Designing an antibody Fv against the phosphocarrier protein HPr

The surface this antibody covers on HPr, a phosphocarrier protein from Bacillaceae, is built mostly from helices and edged by short loops. Leucine, isoleucine and methionine side chains lie there among a few polar and charged ones.

Target sequence: MIKKQFIVNKETGFARPAILLVSLAHPFASDIFLECRGKRINLKHSPKSIMDIMDLEIKPGTEIYLKAIGADEVQAIEMIKDSLIKNDYVQ

Starting design: VH: EVKLVESGGGLVKLGGSLKLSCAASGFTFSSYFMSWVRQTPEKRLELVAAIYSYTGSAYYPDTVKGLFTISRDNAKNTLYLQMSRLKSEDTALYYCTRGYDDGVLPFTLDYWGQGTSVTVSS VL: DIVLTQSTSSLSASLGDRVTITCRASQDIFDLLSWYQQRPDGTVKLLIYYADDLESGVPSRFSGSGSGTDYSLTITNLEQEDIATYFCQQALLVAPLTFGGGTKLEIK

Computed backbone of the complex, before any changes:
Amino acid sequence: MIKKQFIVNKETGFARPAILLVSLAHPFASDIFLECRGKRINLKHSPKSIMDIMDLEIKPGTEIYLKAIGADEVQAIEMIKDSLIKNDYVQ
Amino acid sequence: EVKLVESGGGLVKLGGSLKLSCAASGFTFSSYFMSWVRQTPEKRLELVAAIYSYTGSAYYPDTVKGLFTISRDNAKNTLYLQMSRLKSEDTALYYCTRGYDDGVLPFTLDYWGQGTSVTVSS
Amino acid sequence: DIVLTQSTSSLSASLGDRVTITCRASQDIFDLLSWYQQRPDGTVKLLIYYADDLESGVPSRFSGSGSGTDYSLTITNLEQEDIATYFCQQALLVAPLTFGGGTKLEIK
């Protein structure tokens, strides 16, 4: 199990970051979760997961956590981290 | 210049097998999401297989799962589609397509080959 | 599965006209919609991604719009080279990647 914290950077309403997270998580074997304010969302349940993330109303400065559990958990977190940073969605 | 050139199509009997190839050039092949999209005689477009750049894992719709196998040889810049137990509904023009899975662009298909025709006959 | 419906299967227009092609999704696709042009010779090109972002090298007379479930492609100042079939596509890879049925554009 690997867990990594991020601070949200953009004020775009979080729709595009939610789509990115869910889409990138799909091909990994690991279970991958977004955690925010005590809520945990499984990223592999799209499109429900996208709606659940948007319902969190994540704003700039919000702390979020990505957790991965499985055989490819390290690769999953590193790919997602790199993509969030490349797209300037997190600090 | 990006180029995608499909080959290996043709006439095949019901229940037969066929392997399609797509030769890629003009880009770093291993860095791209690759897929096969077919166009049926009714002109409908359908994704039949995709392979992610970052995991190397494959995606198949239920219609061809267990029947088609996508693979890539990054050393030869070549994408493949192995088709098995072919049915009449597999008759189509098969396109090799390139897309993005790195999170910068949506999973869109920015380059398409010219297609290779597969006809399944009884 | 997400169904994309292009309600108009065929459309005739004159050179210089403005046309609008529509695409409706069976559920919210969060602007993750692309438009493709298939020319009569079978050549396919990406025109629009993210509902309204123009792909590099595509003429500015093409534009995309819409959100939620309702999307449109608009072509202004129609030219002979615009004779083609236009397909919308949703790119949610967790739901099967799907295409609309296409809209064939002819110049009269």
């Amino acid at each position: 199990m690997i867990k990594k914290q991020f601070i949200v950077n953009k004020e775009t309403g979080f729709a595009r970051p939610a789509i990115l997270l869910v889409s990138l998580a799909h091909p990994f074997a690991s279970d991958i979760f977004l955690e925010c304010r005590g809520k945990r969302i499984n990223l592999k349940h799209s499109p429900k997961s996208i709606m659940d993330i948007m319902d969190l109303e994540i704003k700039p400065g919000t702390e979020i956590y990505l957790k991965a559990i499985g055989a490819d958990e390290v690769q999953a977190i590193e790919m997602i981290k790199d993509s969030l940073i490349k797209n300037d969605y997190v600090q | 210049e990006v180029k995608l050139v499909e080959s290996g199509g043709g006439l095949v009997k019901l229940g037969g097998s066929l392997k399609l190839s797509c030769a890629a050039s003009g880009f770093t092949f291993s860095s791209y999401f690759m897929s096969w999209v077919r166009q049926t005689p009714e002109k409908r477009l359908e994704l039949v297989a995709a392979i992610y750049s970052y995991t190397g894992s494959a995606y198949y719709p239920d219609t061809v799962k267990g029947l088609f196998t996508i693979s890539r040889d990054n050393a030869k810049n070549t994408l493949y589609l192995q088709m098995s137990r072919l049915k009449s509904e597999d008759t189509a023009l098969y396109y090799c397509t390139r897309g993005y899975d790195d999170g910068v662009l949506p999973f869109t298909l920015d380059y398409w080959g010219q297609g290779t025709s597969v006809t399944v006959s009884s | 599965d997400i169904v994309l419906t292009q309600s108009t299967s065929s459309l005739s227009a004159s050179l210089g006209d403005r046309v609008t092609i529509t695409c409706r999704a069976s559920q919210d696709i969060f602007d993750l919609l692309s438009w493709y042009q298939q020319r009569p010779d079978g050549t396919v090109k990406l025109l629009i991604y993210y509902a309204d972002d123009l792909e590099s090298g595509v003429p500015s007379r093409f534009s995309g719009s819409g959100s939620g479930t309702d999307y449109s492609l608009t072509i202004t100042n129609l030219e002979q080279e615009d004779i083609a079939t236009y397909f919308c596509q949703q790119a949610l890879l967790v739901a099967p990647l799907t295409f609309g049925g296409g809209t064939k554009l002819e110049i009269k």

Every structure and binding effect described here comes from computation, and none has been measured. Numbering runs sequentially along each chain and follows no antibody scheme. Each variant is made from the baseline, the best design so far, and compared with it.

1. Heavy-chain F33, in CDR-H1, makes no steady contact with the target. Can F33V be regarded as beneficial? No, it is predicted to be detrimental, and the baseline stands. The variant has no reliable binding pose. The ring may support neighbouring loops in this setting, but the contacts offer no explanation.

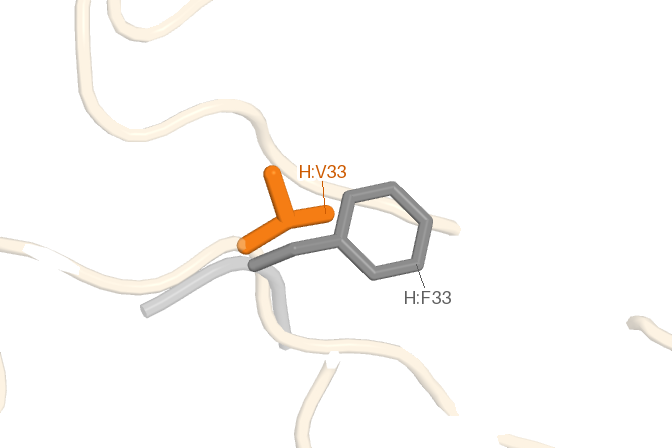
Heavy-chain F33V is shown with the old side chain gray and the new one orange; target residues, blue in these close-ups, are too distant to appear here. Here and below, any dashes link polar atoms that lie close in one sampled model; only those that persist from model to model count as bonds in the text.

2. Heavy-chain Y54, in CDR-H2, hydrogen-bonds to the backbone of target L24 and rests against target P27, F28 and M79. In CDR-H3, heavy-chain D102 grazes target M79 and S83, and heavy-chain V104 grazes target N87. Light-chain V94, in CDR-L3, meets target H26. Do heavy-chain Y54R, D102T and V104I, with light-chain V94P, affect binding? They seem to: predicted binding weakens, and all are dropped. No dependable pose emerges. Arginine may suit that nonpolar patch poorly, though any of the mutations could be responsible.

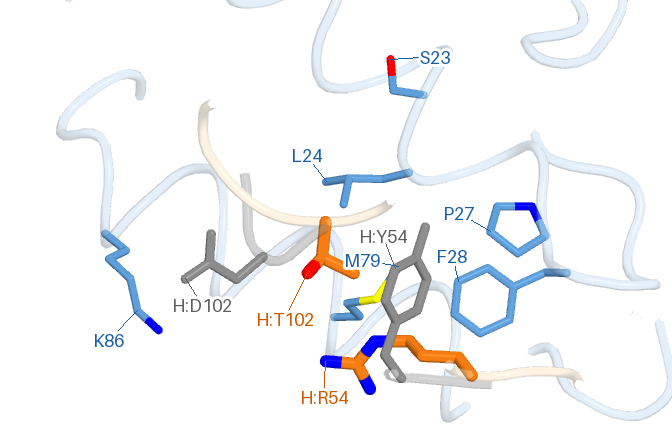
Heavy-chain Y54R and D102T appear with target S23, L24, P27, F28, M79 and K86.

3. Heavy-chain Y59, in CDR-H2, has no lasting target contact. Is Y59F likely to hurt the interaction? No, the modelled interaction stays about the same, and the baseline keeps tyrosine. Phenylalanine makes no lasting contact either, suggesting that the hydroxyl contributes little.

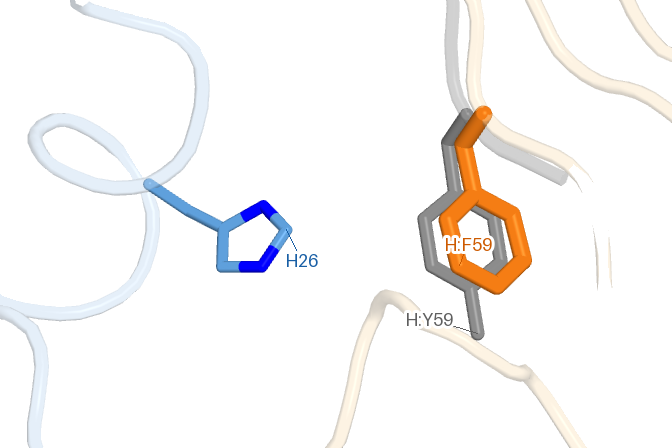
Heavy-chain Y59F is shown near target H26.

4. Heavy-chain Y54 covers the patch around target F28, while heavy-chain F107, in CDR-H3, only brushes target S23. Is Y54N together with F107W deleterious? Yes, severely so in the prediction, and the pair is discarded. The new contacts are uncertain. Asparagine probably covers too little nonpolar surface, tryptophan may crowd its loop, or both.

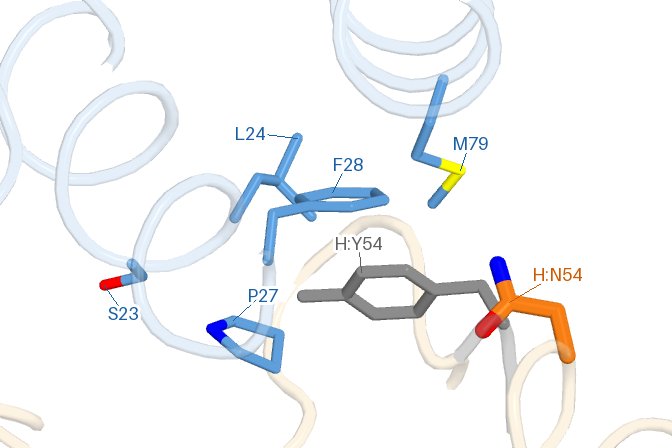
Heavy-chain Y54N, laid onto the baseline pose, appears with target S23, L24, P27, F28 and M79.

5. Consider heavy-chain Y54 on that patch again, along with two CDR-H3 residues: heavy-chain D101 grazes target L24 and M79, and heavy-chain G103 grazes target L20 and L24. Light-chain L32, in CDR-L1, leans on target I19. True or false: heavy-chain Y54W, D101P and G103P, with light-chain L32V, would cost some binding? False; predicted binding improves, and this becomes the baseline. Heavy-chain W54 keeps tyrosine's contacts and adds packing against target L24. Heavy-chain P101 has no steady contact, heavy-chain P103 brushes target L20 and N87, and heavy-chain V104 now meets target L20. Light-chain V32 holds target I19, which light-chain F30 releases. The larger ring plausibly covers the patch better while the prolines stiffen CDR-H3, but their shares cannot be separated.

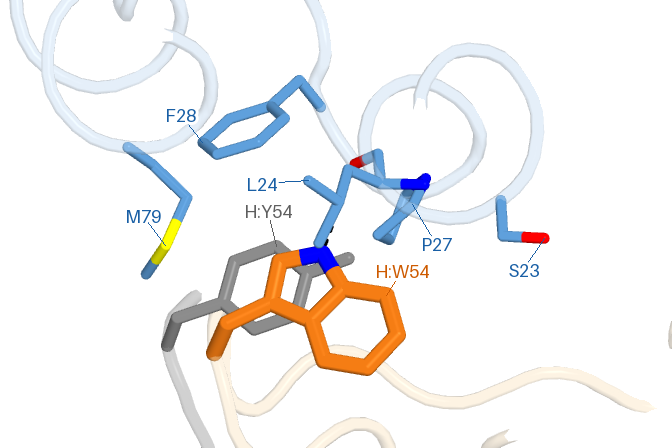
Heavy-chain Y54W is shown with target S23, L24, P27, F28 and M79.

6. Heavy-chain Y52, in CDR-H2, hydrogen-bonds to target H26 and lies against target P27. Heavy-chain V104 contacts target R16 and L20, heavy-chain F107 has no steady partner, and light-chain F30, in CDR-L1, covers target I50 and M51. Do heavy-chain Y52L, V104L and F107Q, with light-chain F30K, improve or spoil binding? They are predicted to spoil it badly, so the baseline stays. No pose is trustworthy. Leucine cannot make tyrosine's hydrogen bond, and lysine brings charge to a greasy surface; either may contribute.

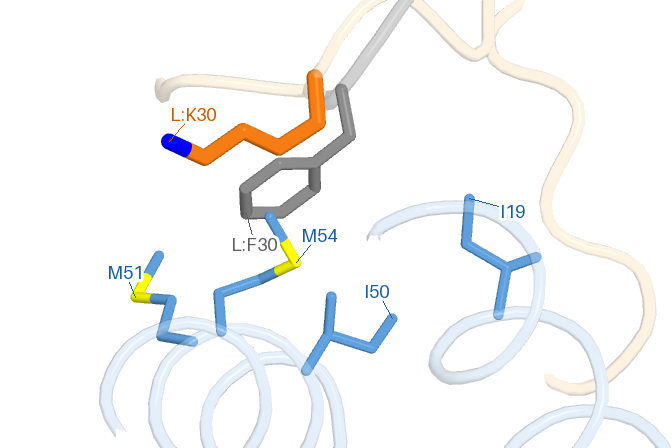
Light-chain F30K, laid onto the baseline pose, appears with target I19, I50, M51 and M54.

7. Heavy-chain F33 has no steady target contact, nor do heavy-chain P106 and D110 in CDR-H3. Can F33V, P106S and D110A together be considered beneficial? Yes, the prediction favors them, and all enter the baseline. The new residues also lack steady contacts, but heavy-chain P103 settles against target L20 and L24, and light-chain F30 gains target M54. This suggests an indirect adjustment of the loops. Since F33V alone fares worse in the starting design, either its effect depends on context or its companions outweigh it.

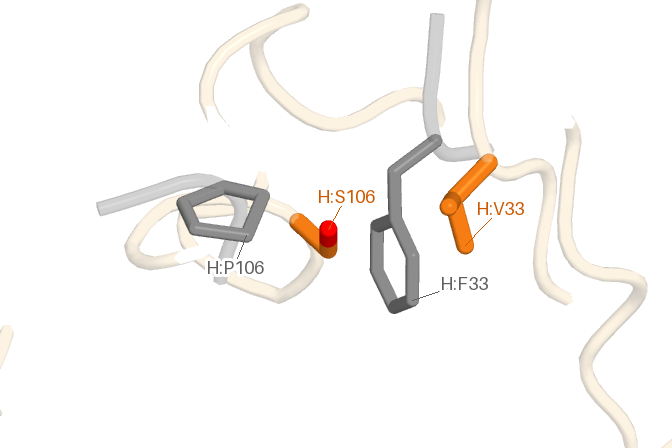
Heavy-chain P106S and F33V are shown, with no target residue close enough to draw.

8. Heavy-chain F107 still has no steady hold on the target. Does F107G affect binding? It seems to: computed binding improves, and glycine is carried forward. It makes no steady contact itself, but light-chain V94 moves from target H26 to target H45 and P47. Removing the bulky ring, or freeing the backbone, may let the loops seat differently.

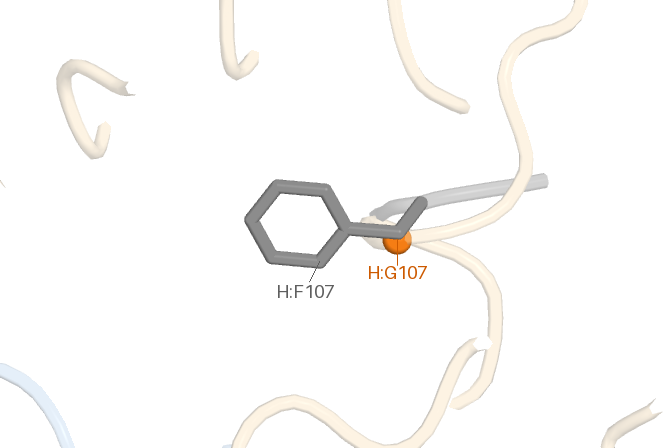
Heavy-chain F107G is shown, with no target residue within drawing distance.

9. Heavy-chain Y52 engages target H26 and P27, light-chain F30 covers target I19, I50 and M51, and light-chain Y50, in CDR-L2, skims target R16 and I19. Is heavy-chain Y52S, with light-chain F30Y and Y50R, likely to hurt? Yes, the predicted loss is large, and none is kept. The variant cannot be placed reliably. Serine's short reach, a hydroxyl on a nonpolar patch and repulsion from target R16 are all possible causes.

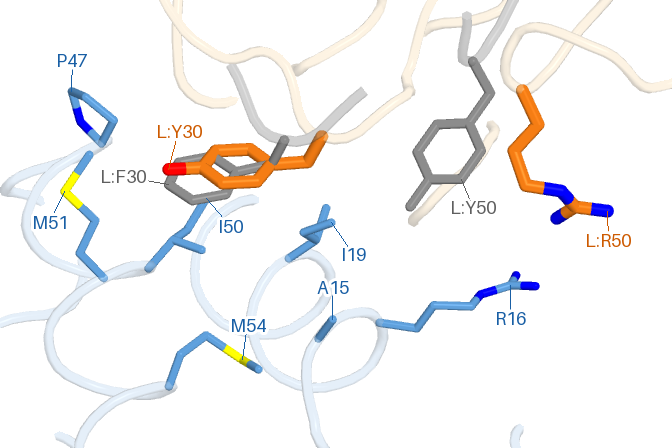
Light-chain F30Y and Y50R appear with target residues including R16, I19, I50, M51 and M54.

10. Neither heavy-chain F29, in CDR-H1, nor light-chain L97, in CDR-L3, touches the target consistently. Is heavy-chain F29L with light-chain L97P deleterious? No; it is predicted to be advantageous, and both join the baseline. Neither new residue forms a steady contact, and light-chain L93 loses its packing against target S23. The contacts do not explain the gain, which might come from loop shape.

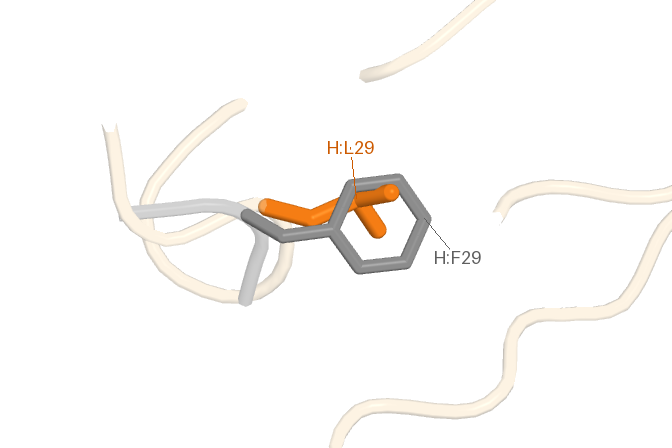
Heavy-chain F29L is shown, with the target too distant to draw.

11. Heavy-chain Y52 retains its hydrogen bond to target H26. In CDR-L3, light-chain L92 skims target I19, P47 and I50, and light-chain L93 skims target S23 and H26. True or false: heavy-chain Y52Q, with light-chain L92M and L93H, would cost binding? True, much of the predicted binding is lost, and the baseline holds. No clear pose results. Glutamine can hydrogen-bond but lacks a ring to lay against target H26 and P27, which may matter, as may the light-chain mutations.

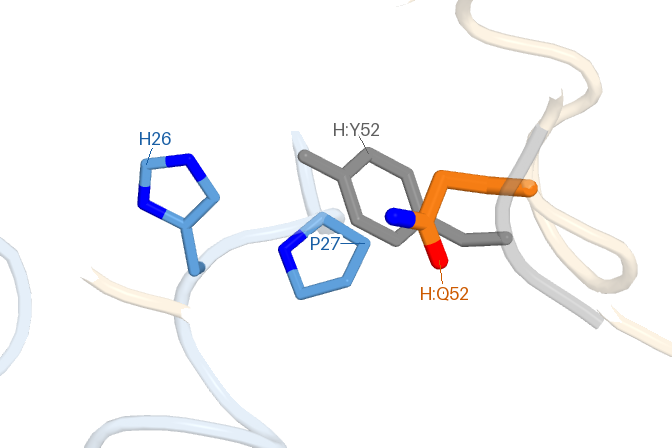
Heavy-chain Y52Q is shown with target H26 and P27.

12. Heavy-chain Y52 rests on target H26 and P27, while light-chain Y50 brushes target R16 and I19, and light-chain L93 brushes target S23 and H26. Does heavy-chain Y52P, with light-chain Y50R and L93N, tend to improve or spoil binding? It spoils modelled binding severely and is set aside. The pose is unresolved. Proline removes the aromatic ring and hydroxyl and could distort CDR-H2, while arginine might repel target R16.

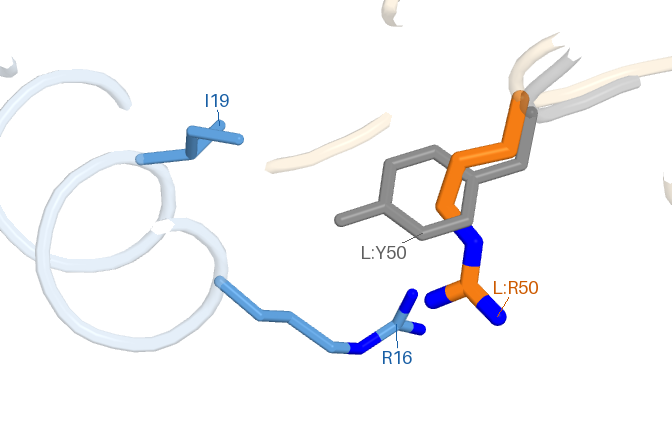
Light-chain Y50R, laid onto the baseline pose, appears with target R16 and I19.

13. Heavy-chain W54 spans target L24, P27, F28 and M79. Heavy-chain D102 now forms a salt bridge with target R16, and heavy-chain P103 presses on target L20 and L24. Can W54R, D102T and P103G be regarded as beneficial? No, they are predicted to be highly detrimental and are not adopted. No convincing pose remains, plausibly because the variant gives up both nonpolar packing and a charge pair.

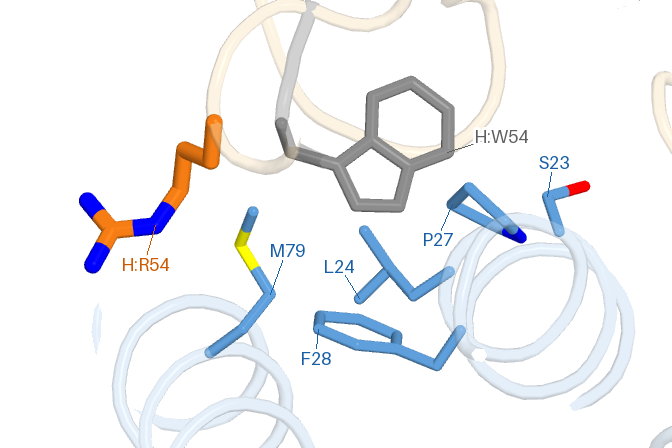
Heavy-chain W54R is shown with target S23, L24, P27, F28 and M79.

14. Heavy-chain V33 has no steady contact, whereas heavy-chain W54 and P103 both bear on target L24 and its surroundings. Does restoring the starting residues through V33F, W54Y and P103G affect binding? It seems to: predicted binding weakens sharply, and the baseline is unchanged. Heavy-chain F33 still lacks a steady contact. Heavy-chain Y54 keeps target F28 and M79 but loses the hydrogen bond and the packing with target L24 and P27. Heavy-chain G103 merely grazes target L20, S23 and L24. Light-chain L92 gains target P47, apparently too little to offset the looser fit around target L24.

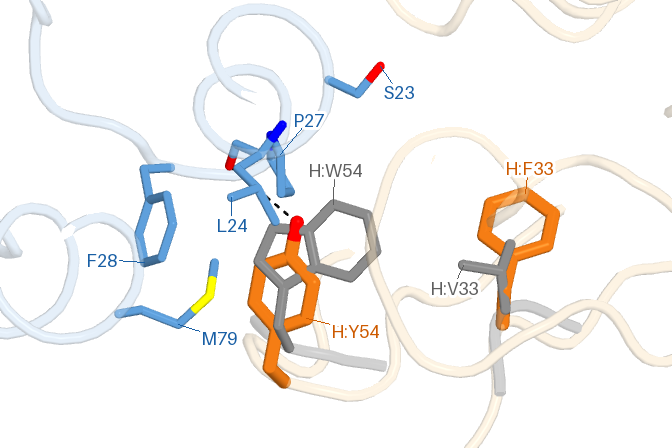
Heavy-chain W54Y and V33F appear with target S23, L24, P27, F28 and M79.

15. Heavy-chain W54 covers the patch around target F28, heavy-chain D102 pairs with target R16, and light-chain F30 lies across target I19, I50, M51 and M54. Are heavy-chain W54Y and D102L, with light-chain F30G, likely to hurt? Yes, the expected damage is large, and they are rejected. The new contacts cannot be assigned with confidence. A smaller ring, a lost charge and an uncovered hydrophobic patch could each contribute.

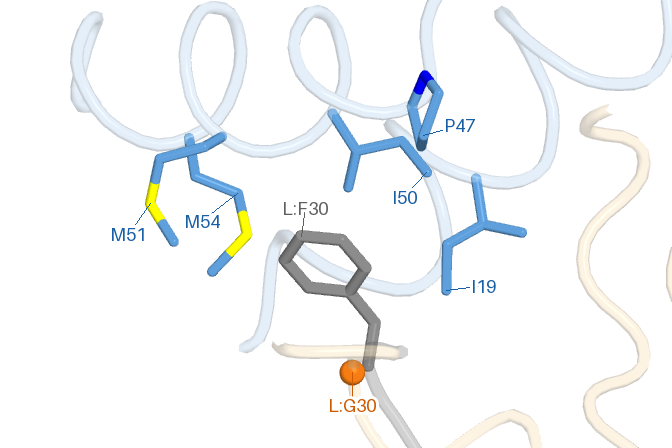
Light-chain F30G, laid onto the baseline pose, appears with target I19, P47, I50, M51 and M54.

The best design overall is variant 10, predicted to bind far better than the start, with a confidently modelled interface. It carries heavy-chain F29L, F33V, Y54W, D101P, G103P, P106S, F107G and D110A, and light-chain L32V and L97P.

Final design: VH: EVKLVESGGGLVKLGGSLKLSCAASGFTLSSYVMSWVRQTPEKRLELVAAIYSWTGSAYYPDTVKGLFTISRDNAKNTLYLQMSRLKSEDTALYYCTRGYPDPVLSGTLAYWGQGTSVTVSS VL: DIVLTQSTSSLSASLGDRVTITCRASQDIFDVLSWYQQRPDGTVKLLIYYADDLESGVPSRFSGSGSGTDYSLTITNLEQEDIATYFCQQALLVAPPTFGGGTKLEIK

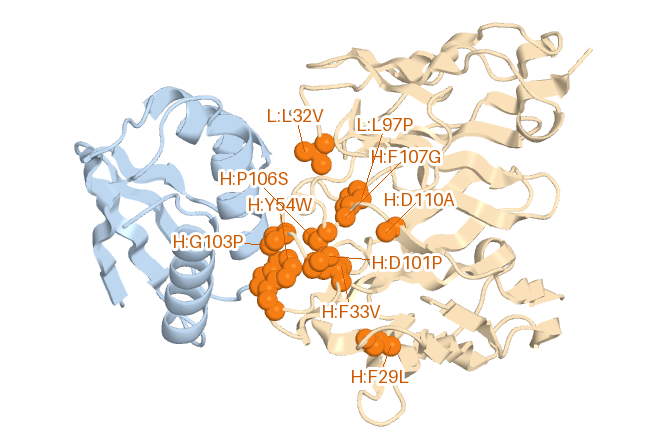
The final complex shows the target in pale blue and the binder in pale orange, with side chains that differ from the start as orange spheres.

What, then, does this target want? The predictions favor aromatic rings on two nonpolar patches: heavy-chain W54 on target L24, P27, F28 and M79, and light-chain F30 on target I19, I50, M51 and M54. Compact nonpolar residues fill out the interface, with heavy-chain P103 and V104 around target L20, light-chain V32 on target I19, and light-chain V94 against target V22, H45, S46 and P47.

The favored polar partners are an acid at heavy-chain 102 for target R16 and a tyrosine at heavy-chain 52 for target H26. Heavy-chain W54 and S57 hydrogen-bond to the target backbone at L24 and P27, with heavy-chain T55 packed alongside. Away from direct contact, glycine is preferred to phenylalanine at heavy-chain 107.

The predictions disfavor removing the rings at heavy-chain 52 and 54 or light-chain 30, putting charge on the nonpolar patches, and placing arginine near target R16. These cautions all come from combined mutations, so the cost of each one alone remains uncertain.